The target is a DUF3768 domain-containing protein from Alphaproteobacteria.

Target sequence: METQGRADPQARIRQLNDQFRKLGIGNGSTMITPGIMEKGHVFMMAALLAVRTFNDFTNGNDPYGEHDFGAFTMGGERLFFKLDYYDHSLQAHSPNAADAAVTHRVLTIMLASEY

Starting antibody Fv, with the heavy and light chains each numbered sequentially: VH: EVQLQESGPSLVKPSQTLSLTCSVTGDDIDALLWSWIRKFPGNKLEYMGYILDDESTQYHPSLKSRISITRDTSKNQYYLQLNSVTTEDTATYYCARFGLLYWGQGTSVTVSS VL: DIVLTQSPATLSVTPGDSVSLSCRASQSVLFKLHWYQQKSHESPRLLIKYISTPLSGIPSRFSGSGSGTDFTLSINSVETEDFGMYFCQQDKNRLRTFGGGTKLEIK

In silico complex, binder last:
């Protein structure tokens, strides 16, 4: 089979997003909103773990298949996480979110009320 | 594929309550967040607010005292109520799903005596 | 409250012309600025997300640029199907806002 397959940018973005969110692999940072921090350290650590283990992606919350947004309930609170793709200056969108070399991923964990 | 369809009266008198329904059909119809947006006769768009899957809501501050967004998941329907309407509420009303990628066709509402 | 100001309000062109539509924000929205097209009697259609990323199926003649507070939607060689309204939209804050729109019309 001779093939030069076309890259599937959404699948590559999903892979890079999962690697960062689940494993901490790649260039990125994690941001915790004030609402999460105000719940205390135990709640914050539980939220971090829940985000790392999240796998409930549906067409309704992940229509592009990038795994860049998720929602869950924990401790009586509704939480969201979101990945944003920055360039290395952190001032602009990444020129290519499927290219780890030019992308800095920011994972934000927040209360739904902060969305 | 998901489809959204707005329905309700096309004419409402001032001081009455505008009530609209968004009916959702198709595959994978659950979503985290549902929004209502309206377009005024001058083509200005206004994001009115949203409801989450846990029924919590957020509303545009200018509408907060008179807007209500609710849902009935057993019917796959989402509702907008806007109280005490005036002619300034004349607009085309849209419902939209999370990400504002999927919009309904819109329903035109005229507020007139 | 972030106000988006679009200019010009109306842009009259002949098919084949290249055009630029401006959107200015009252404060920085970083890169969280998106462009929608709305043709007559249709729902708005997301064209470009995050300043410059076109959605799948958007013709290559559409491009976006800018940063912070100043943004541009460019259409190279306008085609007859491109006439309609164009809106910018920000979602940096929970309260999403739209610009006032630019009407692209045939001259």
């Amino acid at each position: 089979m001779e093939t030069q397959g076309r890259a599937d940018p959404q699948a590559r973005i999903r892979q890079l997003n999962d690697q960062f969110r689940k494993l901490g692999i790649g260039n990125g940072s994690t941001m915790i909103t004030p609402g999460i921090m105000e719940k205390g350290h135990v709640f914050m650590m539980a939220a971090l773990l829940a985000v790392r283990t999240f796998n409930d992606f549906t067409n309704g919350n992940d229509p592009y298949g990038e795994h860049d947004f998720g929602a869950f309930t924990m401790g009586g609170e509704r939480l969201f996480f979101k990945l944003d793709y920055y360039d290395h200056s952190l001032q602009a969108h990444s020129p290519n979110a499927a290219d780890a070399a030019v992308t800095h991923r920011v994972l934000t964990i927040m209360l739904a009320s902060e969305y | 594929e998901v489809q959204l369809q707005e329905s309700g009266p096309s004419l409402v008198k001032p001081s009455q309550t505008l009530s609209l329904t968004c009916s959702v059909t198709g595959d994978d119809i659950d979503a985290l967040l549902w929004s209502w947006i309206r377009k005024f006769p001058g083509n200005k768009l206004e994001y009115m607010g949203y409801i989450l899957d846990d029924e919590s809501t957020q509303y545009h501050p200018s509408l907060k005292s008179r807007i209500s967004i609710t849902r009935d998941t057993s019917k796959n329907q989402y509702y907008l109520q806007l109280n005490s309407v005036t002619t300034e509420d004349t607009a085309t009303y849209y419902c939209a799903r999370f990400g504002l990628l999927y919009w309904g066709q819109g329903t035109s509402v005229t507020v007139s005596s | 409250d972030i106000v988006l100001t679009q200019s010009p309000a109306t842009l009259s062109v002949t098919p084949g012309d290249s055009v630029s539509l401006s959107c200015r924000a009252s404060q920085s929205v970083l890169f969280k600025l998106h462009w929608y097209q709305q043709k007559s009697h249709e729902s708005p259609r997301l064209l470009i997300k995050y300043i410059s990323t076109p959605l799948s199926g958007i013709p290559s003649r559409f491009s976006g640029s800018g940063s912070g507070t100043d943004f541009t939607l460019s259409i190279n060689s306008v085609e007859t199907e491109d006439f309609g309204m164009y809106f910018c939209q920000q979602d940096k804050n929970r309260l999403r806002t739209f610009g006032g729109g630019t009407k692209l019309e045939i001259k």

Every structure and binding outcome here comes from prediction, and none has been measured.

Could light S52Q, which lengthens a serine that has no lasting contact with the target, cost the binder some of its grip? No, the predicted grip stays as before. The glutamine only grazes target H93, S94 and P95, apparently too lightly to matter. The starting design remains the template, the best design so far and the one each new candidate is built on.

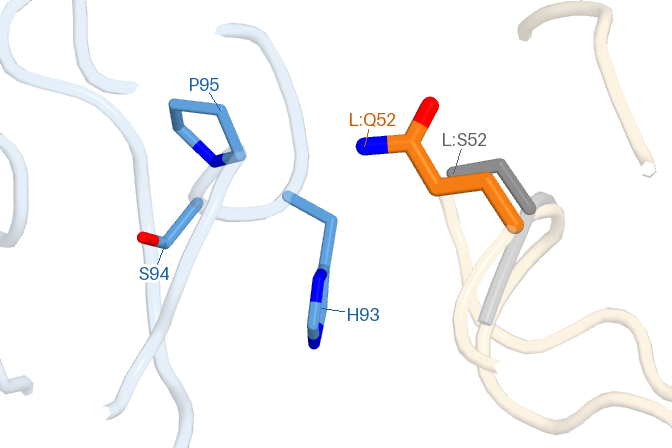
Light S52Q, with the old side chain in gray, the new one in orange, and target H93, S94 and P95 in blue. These views use one predicted model apiece and draw its polar contacts as dashes; a bond that most other predictions lack is treated as absent in the text.

Is heavy D53A + light Y50P + light R96K likely to hurt the interaction? Heavy D53 forms a salt bridge with target R78, light Y50 hydrogen-bonds to target K82 and rests on target H93, and light R96 hydrogen-bonds to target Y115.

Yes, it is predicted to hurt, and the candidate is set aside. It has no reliably modelled position on the target. Alanine cannot form a salt bridge and proline lacks tyrosine's hydroxyl, but no single swap can be blamed.

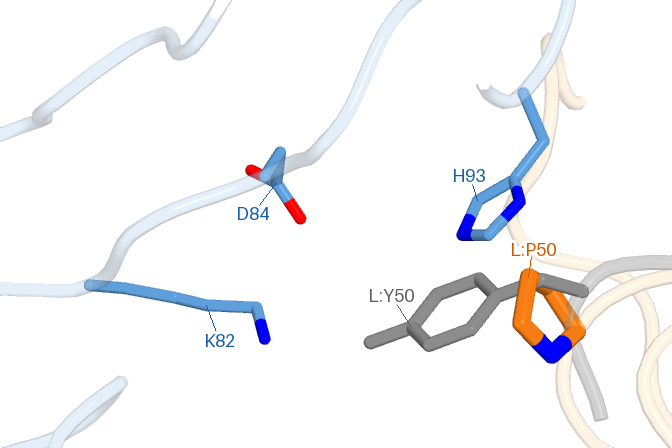
Light Y50P, laid onto the earlier design's pose, with target K82, D84 and H93.

Does light K49W, which replaces a framework lysine salt-bridged to target E66, compromise binding relative to the template? Yes, it compromises predicted binding, so the lysine stays. The new contacts are too uncertain to read. A plausible explanation is that a bulky, neutral tryptophan leaves the target's glutamate without its positive partner.

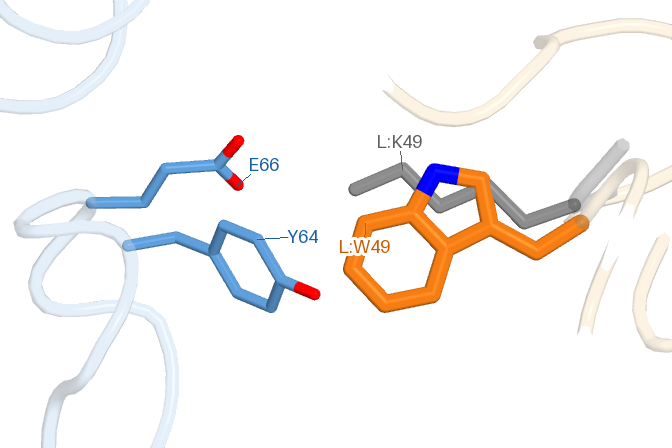
Light K49W beside target Y64 and E66.

Would you keep heavy L32P or drop it? This CDR-H1 leucine lies against a hydrophobic patch made of target F69, A71 and F80.

Keep it; predicted binding improves greatly, and this becomes the template. Proline holds on to both phenylalanines and trades target A71 for N61. Elsewhere, heavy L52 settles against target Y115, heavy D53 packs against target R78, and heavy R97 gains a hydrogen bond to target N59. Light F31 loses touch with target D84, and light R96 loses its bond to target Y115. Proline's compact, rigid ring may shape the loop so that the heavy chain seats better.

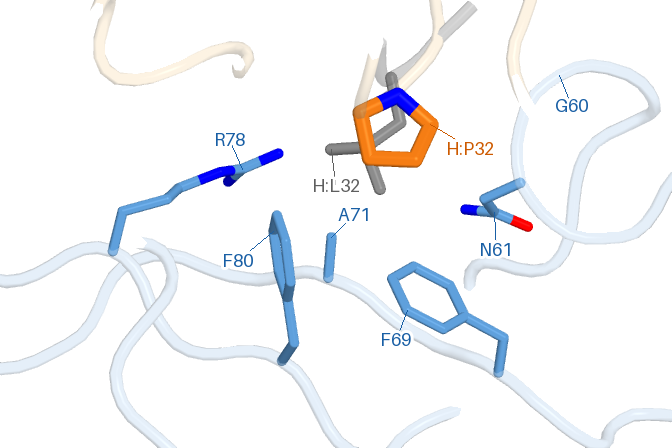
Heavy L32P among target G60, N61, F69, A71, R78 and F80.

Heavy D30, in the same loop, only brushes target T58 and G60. True or false: heavy D30T would boost affinity? False; predicted affinity falls sharply, and the aspartate stays. No dependable pose emerges, and such faint original contacts do not explain the loss. The aspartate might support the loop's shape in a way that a branched, neutral threonine cannot.

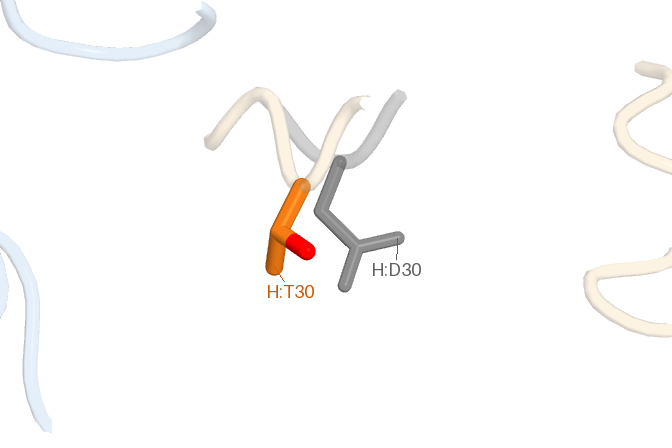
Heavy D30T, with no target residue near enough to be drawn.

Heavy D53, in CDR-H2, now nestles against target R78 and F80 while pairing its charge with the arginine. What verdict describes the predicted effect of heavy D53E on binding? Decline. Glutamate keeps the salt bridge but loses the packing, and a new contact between heavy R97 and target N59 does not make up for it. The shorter acid seems to fit better, and it is retained.

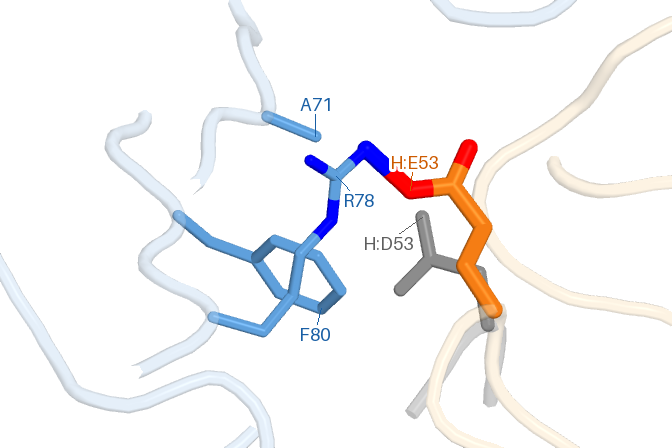
Heavy D53E with target A71, R78 and F80.

Could heavy F98L + heavy Y102L + light S52V cost the binder some grip? In CDR-H3, heavy F98 presses on target N61, P63 and F69, while heavy Y102 touches and hydrogen-bonds to target N59. Light S52 has no regular partner.

Yes, the modelled grip loosens a great deal, and the template stands. Heavy L98 reaches target N61 and P63 but not F69. Heavy L102 touches target P63 instead of N59, heavy R97 also loses a hydrogen bond to N59, and light V52 just skims target H93, S94 and P95. Lost aromatic packing and lost hydrogen bonds could both contribute.

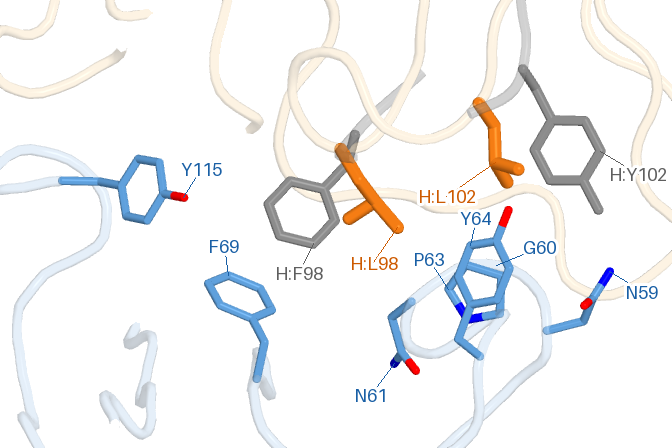
Heavy F98L + heavy Y102L with target N59, G60, N61, P63, Y64, F69 and Y115.

Should we expect heavy R97F to hurt the interaction? This CDR-H3 arginine hydrogen-bonds to the backbone and side chain of target N59 and lies against target G60.

Yes, the predicted damage is large, and the swap is dropped. Phenylalanine still covers target G60 but has no side-chain donors to offer N59. Heavy Y102 lets go of that asparagine too, and heavy L52 parts from target Y115. The arginine probably organizes a polar network that bulk alone cannot sustain.

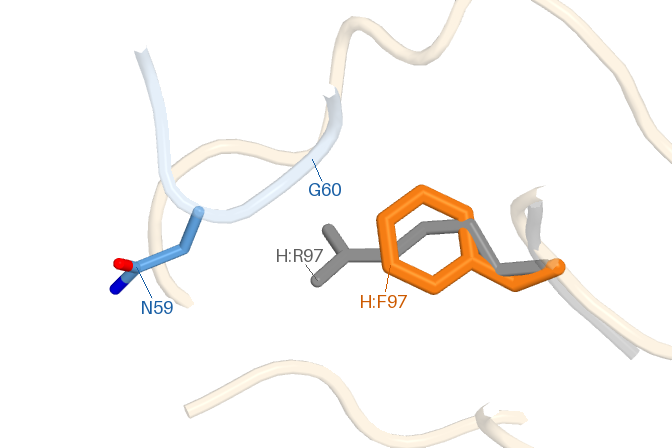
Heavy R97F next to target N59 and G60.

Does heavy F98L on its own compromise binding, given that the ring sits on target N61, P63 and F69? Yes, predicted binding is severely compromised, so the phenylalanine stays. This candidate cannot be placed with confidence, but it shows that the swap is costly without its earlier companions. Leucine missed target F69 in that combination, which suggests the site needs the reach and flat face of a ring.

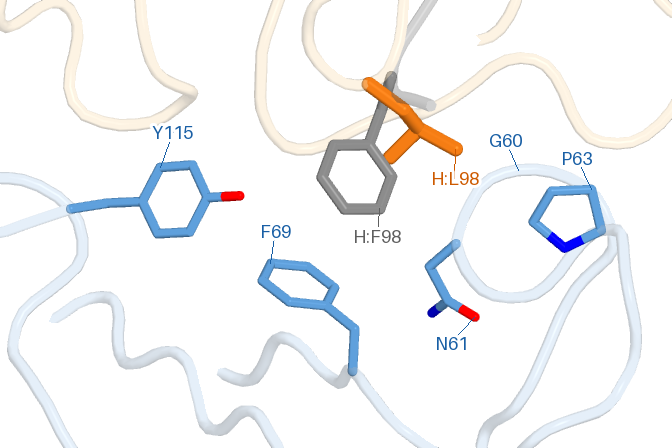
Heavy F98L among target G60, N61, P63, F69 and Y115.

Would you keep or drop light L30M, at a CDR-L1 leucine that only just reaches target Q91? Either way; predicted binding hardly shifts, and the template is unchanged. Methionine makes a similarly faint contact with target Y86, and light R96 regains its hydrogen bond to target Y115. One glancing contact seems to be worth about as much as another.

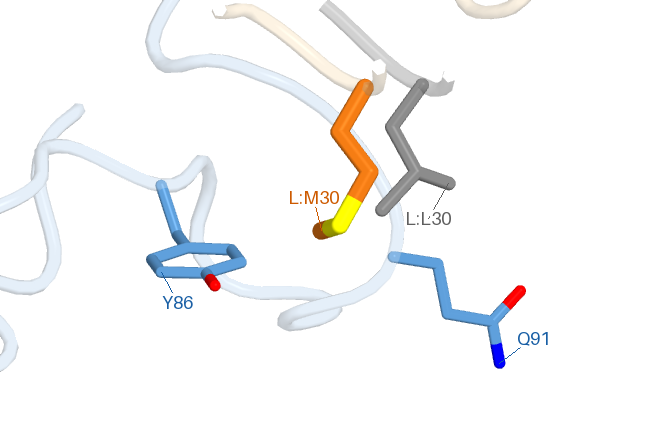
Light L30M near target Y86 and Q91.

True or false: light L30I, at that same leucine on the fringe of target Q91, would raise affinity? True, predicted affinity goes up, and this is the new template. Isoleucine still only grazes target Q91, but light K49 now leans on target Y64 and light R96 recovers its bond to target Y115, while heavy Y102 loses its packing on target N59.

Methionine restored the same light R96 bond without benefit, so that bond alone is a poor explanation. Isoleucine branches closer to the backbone and may subtly reposition the loop, though the contacts leave the cause open.

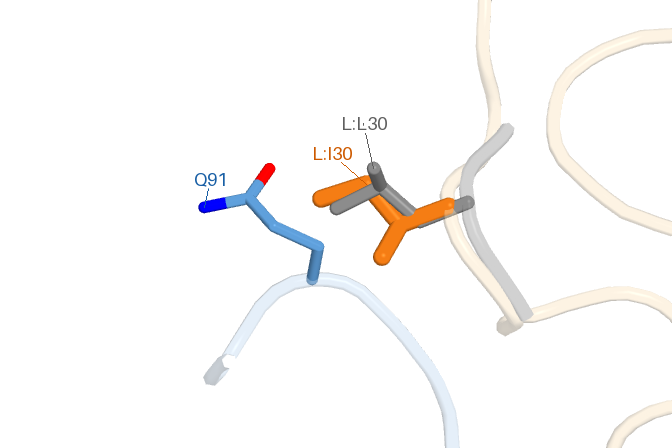
Light L30I beside target Q91.

What is the predicted binding consequence of heavy D30S + light K32R + light Y50W? Heavy D30 skims target T58 and G60, light K32 forms a salt bridge with target D84 close to the like-charged target K82, and light Y50 rests on target H93.

Decline, and a steep one, so none of these swaps is kept. Both new light residues preserve their predecessors' contacts, heavy S30 brushes only target G60, and light K49 slips off target Y64. These modest changes hardly explain the drop. The earlier threonine result makes the loss of heavy D30 a suspect, but this candidate does not isolate it.

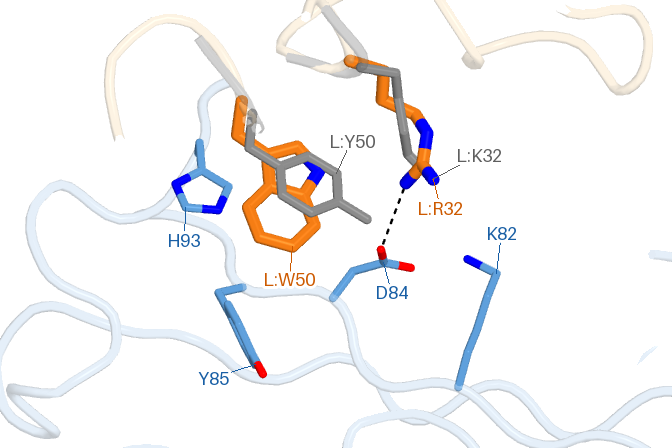
Light K32R + light Y50W with target K82, D84, Y85 and H93.

Could heavy G99K loosen the binder's grip? This CDR-H3 glycine uses its backbone to hydrogen-bond to target Y64.

No, the predicted grip tightens, and the lysine joins the template. It lies along target P63 and Y64 and forms a salt bridge with target D68, although light L46 loses contact with target Y64 and light R96 loses its bond to target Y115. The long side chain probably fills space that glycine leaves empty, perhaps with help from its charge.

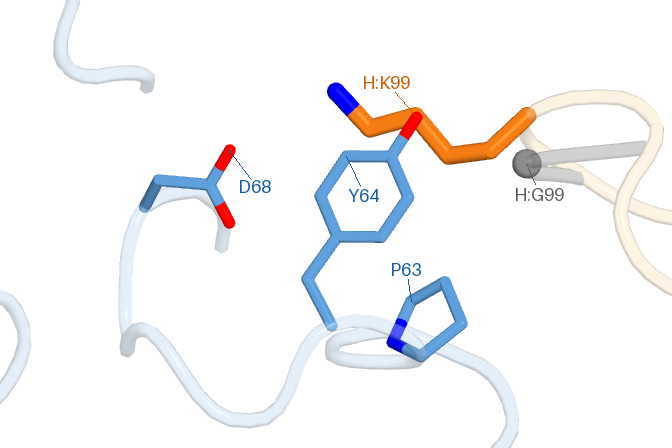
Heavy G99K with target P63, Y64 and D68.

Is light S52Q likely to hurt on this template, where the serine still makes no consistent contact? No, the predicted interaction stays about the same, and the swap is not adopted. Glutamine now hydrogen-bonds to the backbone of target S94, while heavy K99 loses its salt bridge to target D68. The changes may cancel, or neither may count for much.

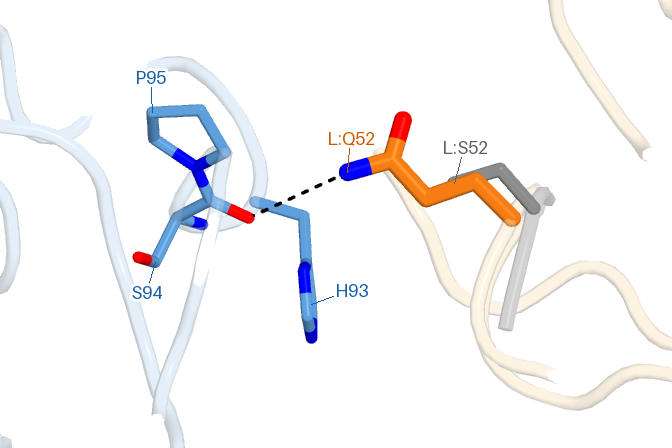
Light S52Q alongside target H93, S94 and P95.

Does light T53S, which trims a CDR-L2 threonine in faint contact with target H93, compromise binding? No, it roughly matches the template in the prediction, so the threonine remains. Serine brushes the same histidine, suggesting that the missing methyl group does little at this interface.

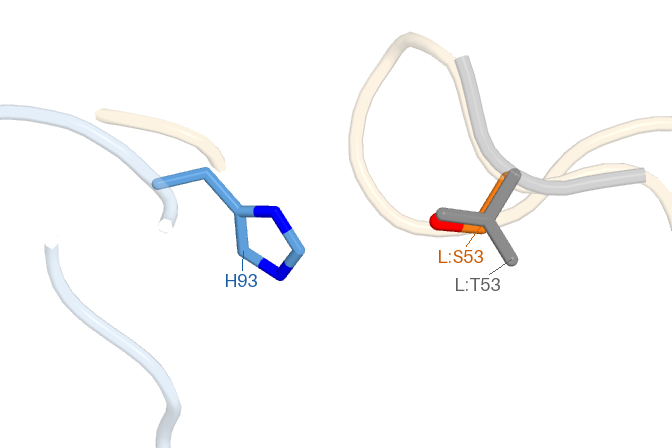
Light T53S near target H93.

Would you keep light I51A + light S52Q + light R94K or drop it? Neither light I51 nor light S52 holds a steady contact. Light R94, in CDR-L3, hydrogen-bonds to the backbone of target S113, E114 and Y115 and lies against that tyrosine.

Keep it; predicted binding improves, and all three swaps enter the template. Light A51 still has no steady contact, while light Q52 packs against target H93 and hydrogen-bonds to it and to the backbone of target S94. Light K94 keeps the bond to target S113 and rests on E114 and Y115. In the framework, the backbone of light I58 bonds to target R6 and light S67 bonds to the backbone of target Q91. Heavy K99 loses its salt bridge to target D68.

Since light S52Q alone makes no clear difference, the gain appears to need at least one of the other swaps, perhaps to let the light chain settle differently.

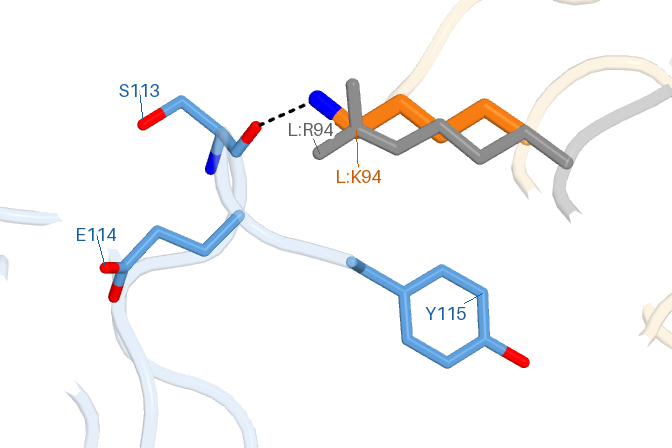
Light R94K with target S113, E114 and Y115.

Light F31, in CDR-L1, spans target Y86, A92 and H93. True or false: light F31L would boost affinity? False; computed affinity drops a long way, and the swap is rejected. Leucine retains only target H93, light Q52 loses its hold on that histidine, and heavy F98 comes away from target Y115. Light I30 picks up target A92 and H93, and heavy K99 again pairs with target D68, but neither compensates. The broad ring seems necessary to cover this surface.

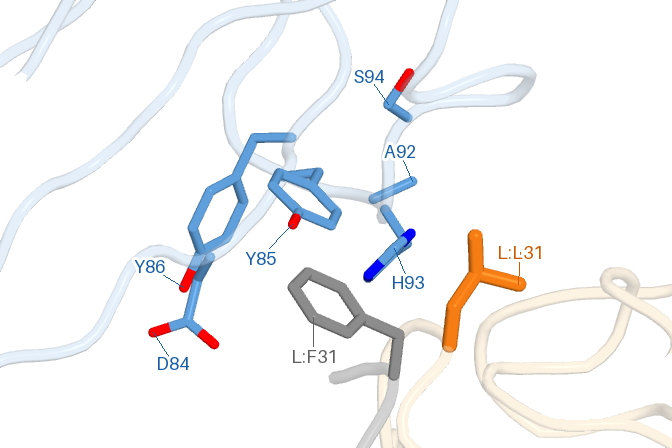
Light F31L among target D84, Y85, Y86, A92, H93 and S94.

The best design overall carries heavy L32P + heavy G99K + light L30I + light I51A + light S52Q + light R94K. It is predicted to bind far better than the starting antibody, with a confidently modelled interface.

Final sequence: VH: EVQLQESGPSLVKPSQTLSLTCSVTGDDIDAPLWSWIRKFPGNKLEYMGYILDDESTQYHPSLKSRISITRDTSKNQYYLQLNSVTTEDTATYYCARFKLLYWGQGTSVTVSS VL: DIVLTQSPATLSVTPGDSVSLSCRASQSVIFKLHWYQQKSHESPRLLIKYAQTPLSGIPSRFSGSGSGTDFTLSINSVETEDFGMYFCQQDKNKLRTFGGGTKLEIK

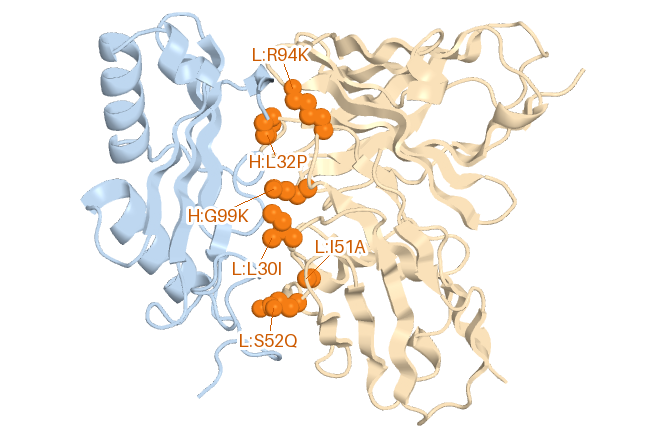
The final complex, with the target in pale blue, the binder in pale orange, and side chains that differ from the start as orange spheres.

So what does this target want from a binder? The predictions favor rings against its nonpolar surfaces: proline at heavy 32 on target F69 and F80, phenylalanine at heavy 98 across target N61, P63, F69 and Y115, and phenylalanine at light 31 over target Y86, A92 and H93. They also prefer lysine to glycine at heavy 99, where packing on target P63 and Y64 persists while the salt bridge comes and goes.

Around that packing, they favor well-fitted polar partners: arginine at heavy 97 for target N59, supported by tyrosine at heavy 102, a short aspartate at heavy 53 for target R78, and lysine at light 49 for target E66. The best design also keeps light K32 paired with target D84. Isoleucine is preferred at light 30, and light A51, Q52 and K94 are supported only as a set.

The predictions argue against shrinking either phenylalanine to leucine, putting aromatics in place of heavy R97 or light K49, and lengthening heavy D53. They also favor leaving heavy D30 alone: it scarcely meets the target, yet both candidates that replace it fare far worse.